Interviewer: The target is a STAS domain-containing protein from Paraconexibacter antarcticus, possibly just one domain of it, and the binder is a 64-residue minibinder.

Target sequence: MRPGEFRTDLEKFDARTHVLRCFGELDITSMLMCRQAVMQVTAPCLVLDLRELSFLDSSGIAVLLIAQRRHRGGRLATCVSPGGRVARILALAGLEPALGVSPSIAGALAALSPADGTPHPADLDLPPA

Starting binder: MSEEQKKFVTDLMYEFYEVFKEYGIPDELLEEALLEILIYLGDYDKDKAKEIAAKFLEKVEKNN

Structure prediction before any mutation:
Amino acid sequence: MRPGEFRTDLEKFDARTHVLRCFGELDITSMLMCRQAVMQVTAPCLVLDLRELSFLDSSGIAVLLIAQRRHRGGRLATCVSPGGRVARILALAGLEPALGVSPSIAGALAALSPADGTPHPADLDLPPA
Amino acid sequence: MSEEQKKFVTDLMYEFYEVFKEYGIPDELLEEALLEILIYLGDYDKDKAKEIAAKFLEKVEKNN
């Protein structure tokens, strides 16, 4: 049995920000599905919610960086479970600054760079994750 | 493998190379990812994939 089959969920949080949640294992077998989900994002800002991701390898890292390249200038942030495997991999790879890593959706939203005085996301009434 | 599929695989290899180099990911991880692309998506056997990946990296590194 293969519990935790890779899947994504795209939430259009608002007109400026989408949240892409990833579940399961992100590797070469799921990379194209994840890349396609990233390509469907139409908002300028993207939060990657990786708290439910159980595995990440070099192919998965490539997809995260492809997402960062599409949302340059601090318009990408990433939520990971503190102390988890994914958080450790990103820290060891030195990618925490580039991916705006935070332990919560609110923190990830706060890590997004405001474009010309956009209010800080922490001032918003956010739905539960 | 069709010429369209070969182009897709090649373009993906360049995309991985570009992001790994931009963000300073070690070459060992890049080579691993290229092998996975070639084997899983390109349907090459492991020995052929290693040959192709090595030639790709030699070519792109010469241009840098």

Where do they meet?

Designer: Two binder helices and their connecting loop cover a largely helical site. The target offers hydrophobic side chains such as I28, M31, L32, L65 and L95, a polar patch at D57, S58 and S59, and the charges of R35, R69 and R72. None of these binders has been made or tested, so all structures and outcomes are computed. Each design is compared with the template, the best one so far.

Interviewer: True or false: Y23I would boost the binder's affinity.

Designer: False; predicted affinity falls sharply. Y23, on the binder's first helix, lies against the target's L65, Q68 and A98. Isoleucine reaches only A98, so the ring's length and breadth probably matter.

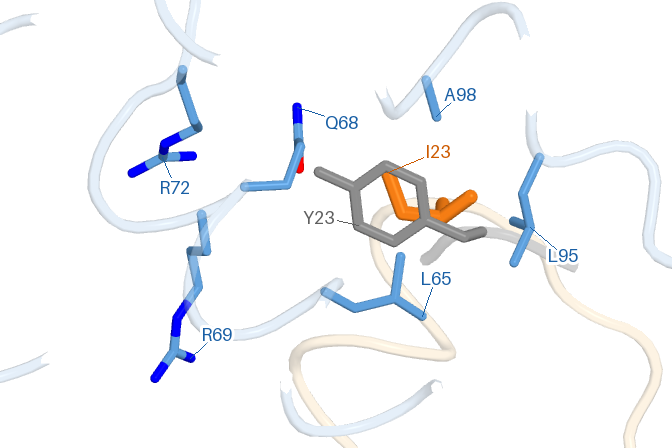
Y23I beside target L65, Q68 and A98, with the old side chain gray, the new one orange and target residues blue. Only one of the repeated predictions is pictured each time, with dashes for its possible hydrogen bonds; the text goes by what most predictions agree on, which may be fewer bonds.

Interviewer: Compared with the template, does E22Q improve binding?

Designer: No, predicted binding declines steeply. E22, also on the first helix, forms a salt bridge with the target's R72. Glutamine is similar in size but uncharged, and merely grazes target R69, which suggests the charge is what counts.

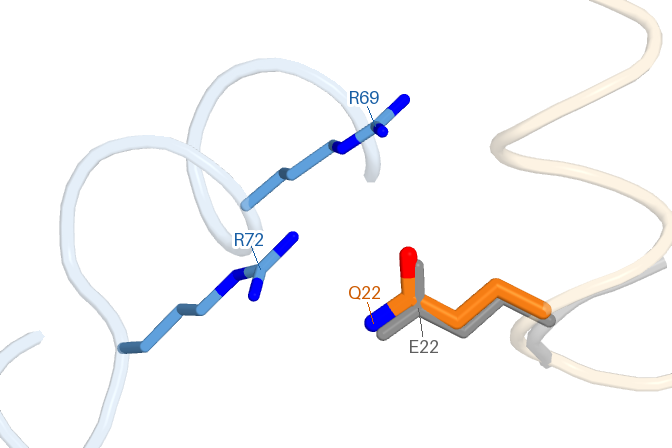
E22Q with target R69 and R72.

Interviewer: Does the F16L variant still hold onto the target as well?

Designer: No, it is predicted to hold on far less well. F16 reaches from the first helix to the target's M31, S59 and A62. With leucine, no reliable binding arrangement emerges. Perhaps the smaller side chain leaves too much space unfilled.

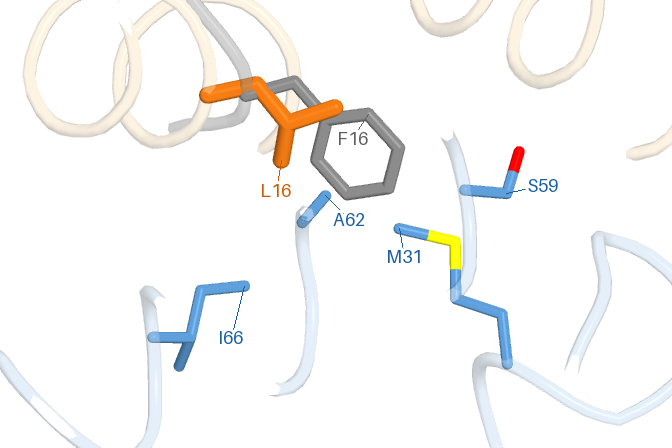
F16L with target M31, S59, A62 and I66.

Interviewer: Is the combination of F16W, E36N and L41F neutral for binding?

Designer: No, it is predicted to be beneficial, and becomes the template. W16 keeps the phenylalanine's contacts and adds target I28. On the second helix, N36 still touches I28 and gains a hydrogen bond to target S59, while F41 adds M31 to the leucine's I28 and L32. Elsewhere, the backbone of binder A33 gains a hydrogen bond to target S58, and binder E18 loses its salt bridge with R69. Fuller packing and new hydrogen bonds could explain the gain, but no single mutation can take the credit.

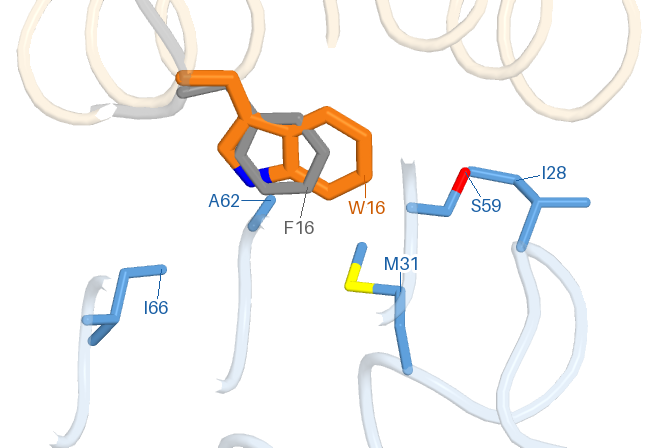
F16W with target I28, M31, S59, A62 and I66.

Interviewer: After L12Y, W16F and N36V, does the binder bind more or less avidly?

Designer: Much less avidly, the predictions suggest. On the first helix, Y12 extends beyond the target's M31 to L32 and R35. However, F16 gives up target I28, and valine's side chain cannot hydrogen-bond to S59. Those losses may be responsible, though the tyrosine could also be a burden.

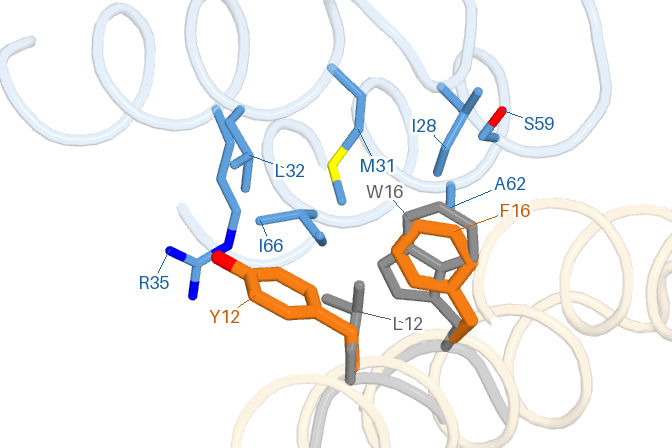
W16F and L12Y with target I28, M31, L32, R35 and neighbors.

Interviewer: True or false: L12S, E18Q and A33S together would raise affinity.

Designer: False; computed affinity drops a long way. Little S12 loses the leucine's hold on target M31. Position 18 only brushes target R69 before and after. S33, on the second helix, still touches target S58 but lacks the backbone hydrogen bond. Either loss could contribute.

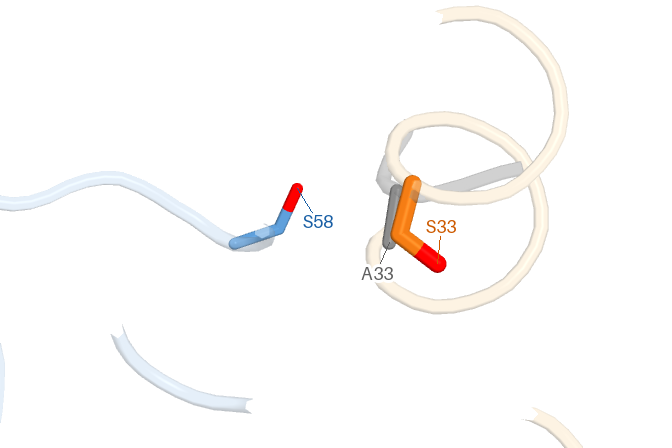
A33S with target S58.

Interviewer: Is binding improved in the version with E18I, N36Q and Y40L?

Designer: No, predicted binding is far poorer. In the template, N36 bonds to target S59, and Y40, further along the second helix, rests on target I28 and T29. E18 contributes little contact. The variant has no dependable modelled placement, so its contacts cannot show which mutation does the harm.

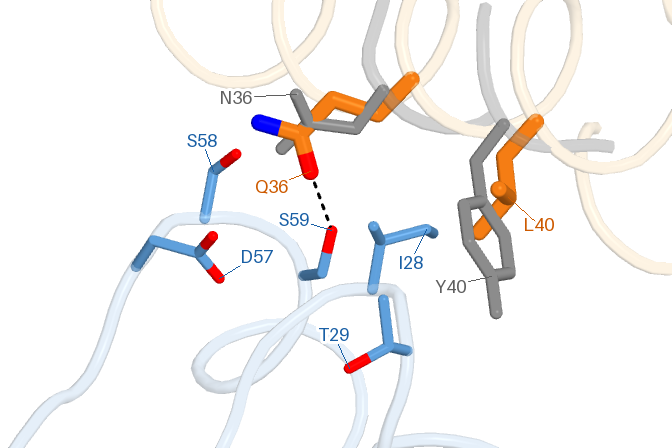
N36Q and Y40L with target I28, T29, D57, S58 and S59.

Interviewer: Does E32Q hold onto the target as well as before?

Designer: Yes, about as well in the prediction, and the template stays. E32, on the second helix, touches and hydrogen-bonds to the target's S58, whereas glutamine hardly meets it. That interaction seems dispensable, perhaps because water competes well for such polar groups.

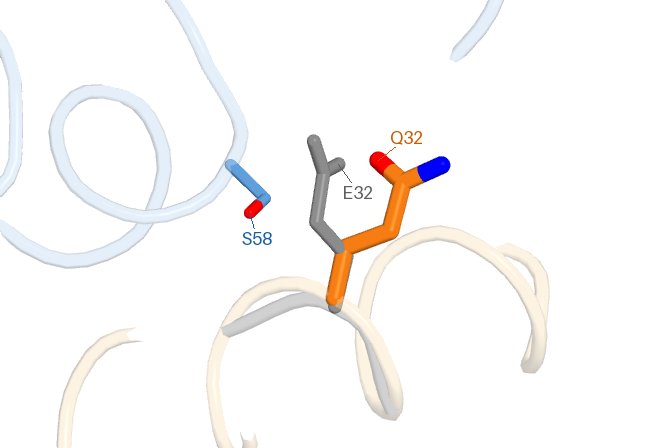
E32Q with target S58.

Interviewer: Is N36R a neutral change?

Designer: No, it is predicted to be detrimental. Arginine keeps target I28 and trades the hydrogen bond to S59 for one to S58, plus a salt bridge with D57. Binder E18 also regains R69. Yet the binder's L29 and E32 lose their packing against S58, and A33 loses its backbone bond. The long side chain may be unsettling the second helix.

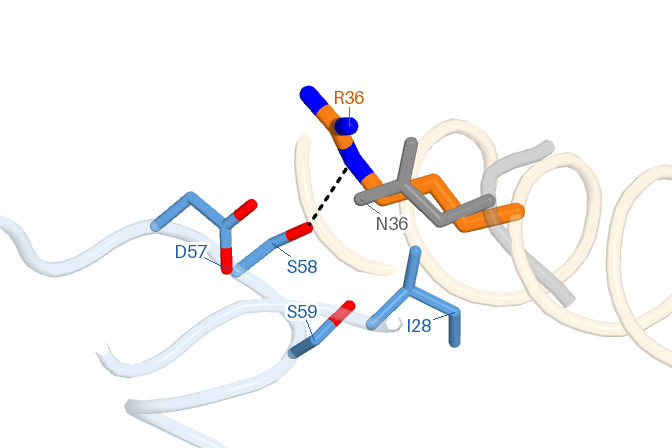
N36R with target I28, D57, S58 and S59.

Interviewer: With Y40T, is binding more or less avid?

Designer: Less avid, by prediction. Tyrosine covers the target's I28 and T29, while threonine touches only I28. It is probably too short to replace the ring.

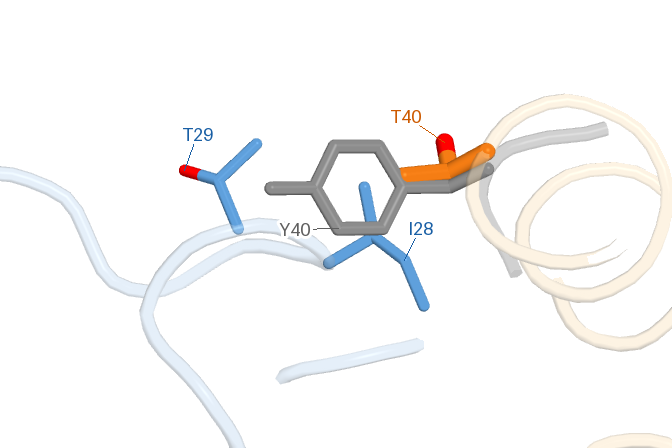
Y40T with target I28 and T29.

Interviewer: True or false: combining E15R, L29F and N36V would boost affinity.

Designer: False; expected affinity falls heavily, with no trustworthy arrangement of the complex. In the template, first-helix E15 pairs with the target's R35 and touches I66, so arginine there could be repelled. L29F adds bulk beside target S58, and N36V removes the group that bonds to S59. Their separate effects remain unknown.

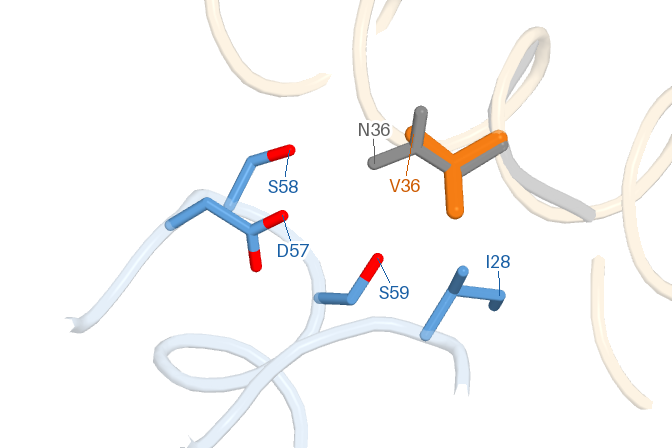
N36V, laid onto the earlier design's pose, with target I28, D57, S58 and S59.

Interviewer: Against the template, do V19I, N36R and Y40Q improve binding?

Designer: No, modelled binding declines. On the first helix, I19 adds target I66 to the valine's L65 and R69. But R36 and Q40 touch only I28, giving up S59 and T29 respectively, and binder L12 slips off M31. Since N36R is unfavorable alone, the isoleucine need not be at fault.

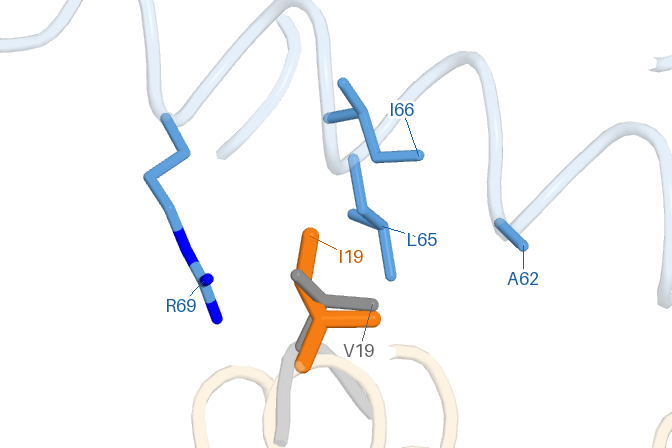
V19I with target A62, L65, I66 and R69.

Interviewer: Does the A33P variant keep its hold?

Designer: No, its predicted hold is far weaker. Proline still touches target S58, but the backbone hydrogen bond disappears. Binder L29 and E32 also lose packing on S58, and I25 leaves target L65. Proline tends to distort helices, which could explain these wider losses.

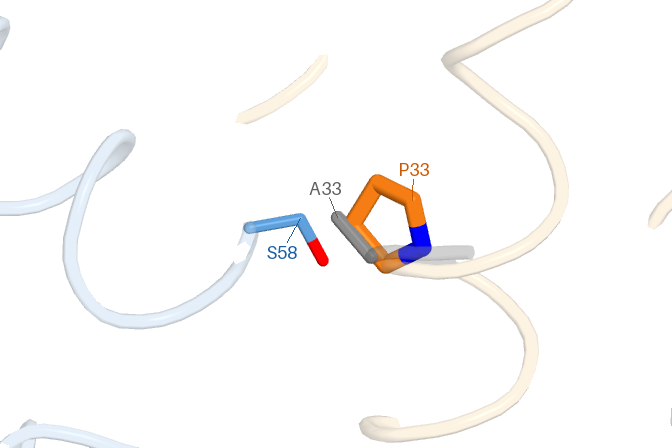
A33P with target S58.

Interviewer: Is Y40M neutral as far as binding goes?

Designer: No, it is predicted to be strongly detrimental. Methionine keeps target I28 but misses T29, and binder L12 loses M31, although E18 regains R69. A flexible chain seems a poor substitute for the flat ring. The contacts don't clearly explain why it fares worse than threonine.

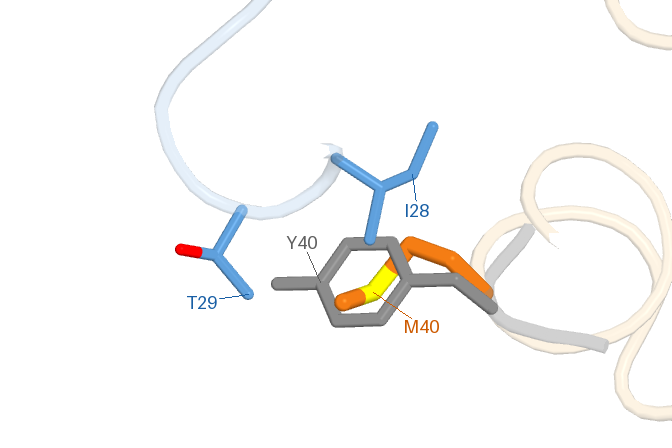
Y40M with target I28 and T29.

Interviewer: After I25V, does the binder bind more or less avidly?

Designer: More avidly, according to the prediction, so this becomes the template. In the binder's connecting loop, I25 touches the target's L65 and L95. Valine keeps only L95, but binder P26 now meets target A93, and F20 reaches I61. The smaller side chain may let its neighbors settle closer.

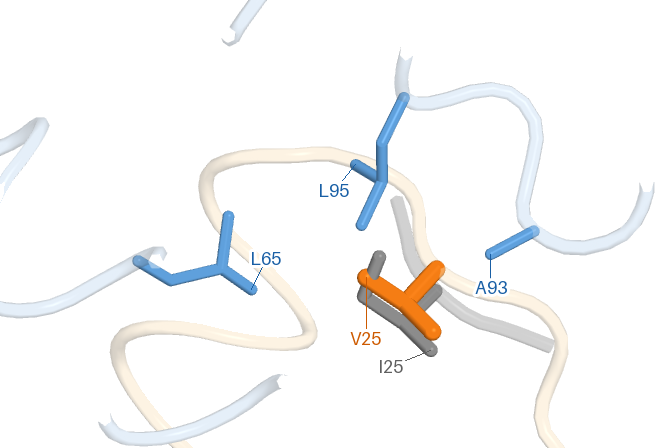
I25V with target L65, A93 and L95.

Interviewer: True or false: L12F would boost affinity.

Designer: False; predicted affinity goes down. Leucine touches the target's M31, and phenylalanine adds L32 and R35, as tyrosine does. Those extra contacts don't explain the decline, though the ring may fit awkwardly.

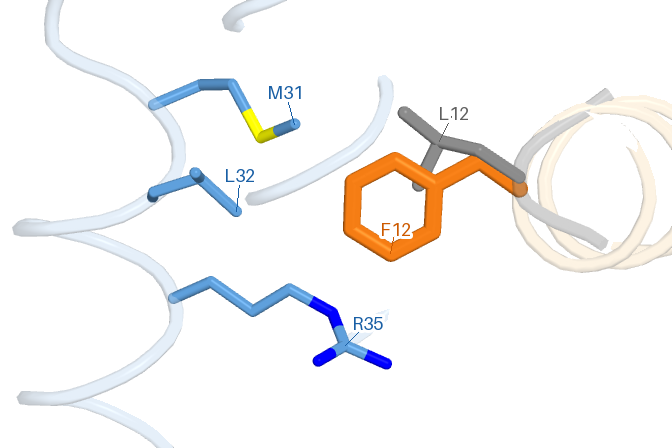
L12F with target M31, L32 and R35.

Interviewer: Which design comes out best overall?

Designer: The one carrying F16W, I25V, E36N and L41F. It is predicted to bind better than the starting binder, with a confidently modelled interface.

Final binder: MSEEQKKFVTDLMYEWYEVFKEYGVPDELLEEALLNILIYFGDYDKDKAKEIAAKFLEKVEKNN

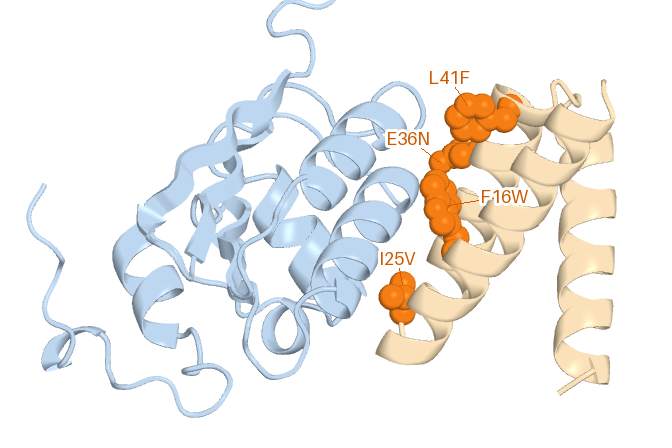
The final complex, with the target pale blue, the binder pale orange and side chains that differ from the start as orange spheres.

Interviewer: So what does this target want from a binder?

Designer: The predictions favor aromatic side chains at binder position 16, over target M31 and A62, at 23, against L65 and Q68, and at 40, across I28 and T29. They favor a negative charge at 22, facing R72. The best design also keeps E15 opposite R35 and has W16 and F41 around I28 and M31, though the case for these rests on combined mutations.

Elsewhere, modest size is favored: leucine at 12 against M31, valine at 25 against L95, and alanine at 33 beside S58. Asparagine at 36, bonded to S59, is preferred to arginine, while position 32 tolerates glutamine.

The predictions argue against replacing the rings at 16, 23 and 40 with nonaromatic side chains, neutralizing E22, or putting proline at 33. They also caution against adding bulk just to gain contacts, since F12 and R36 each touch more of the target yet are predicted to weaken binding.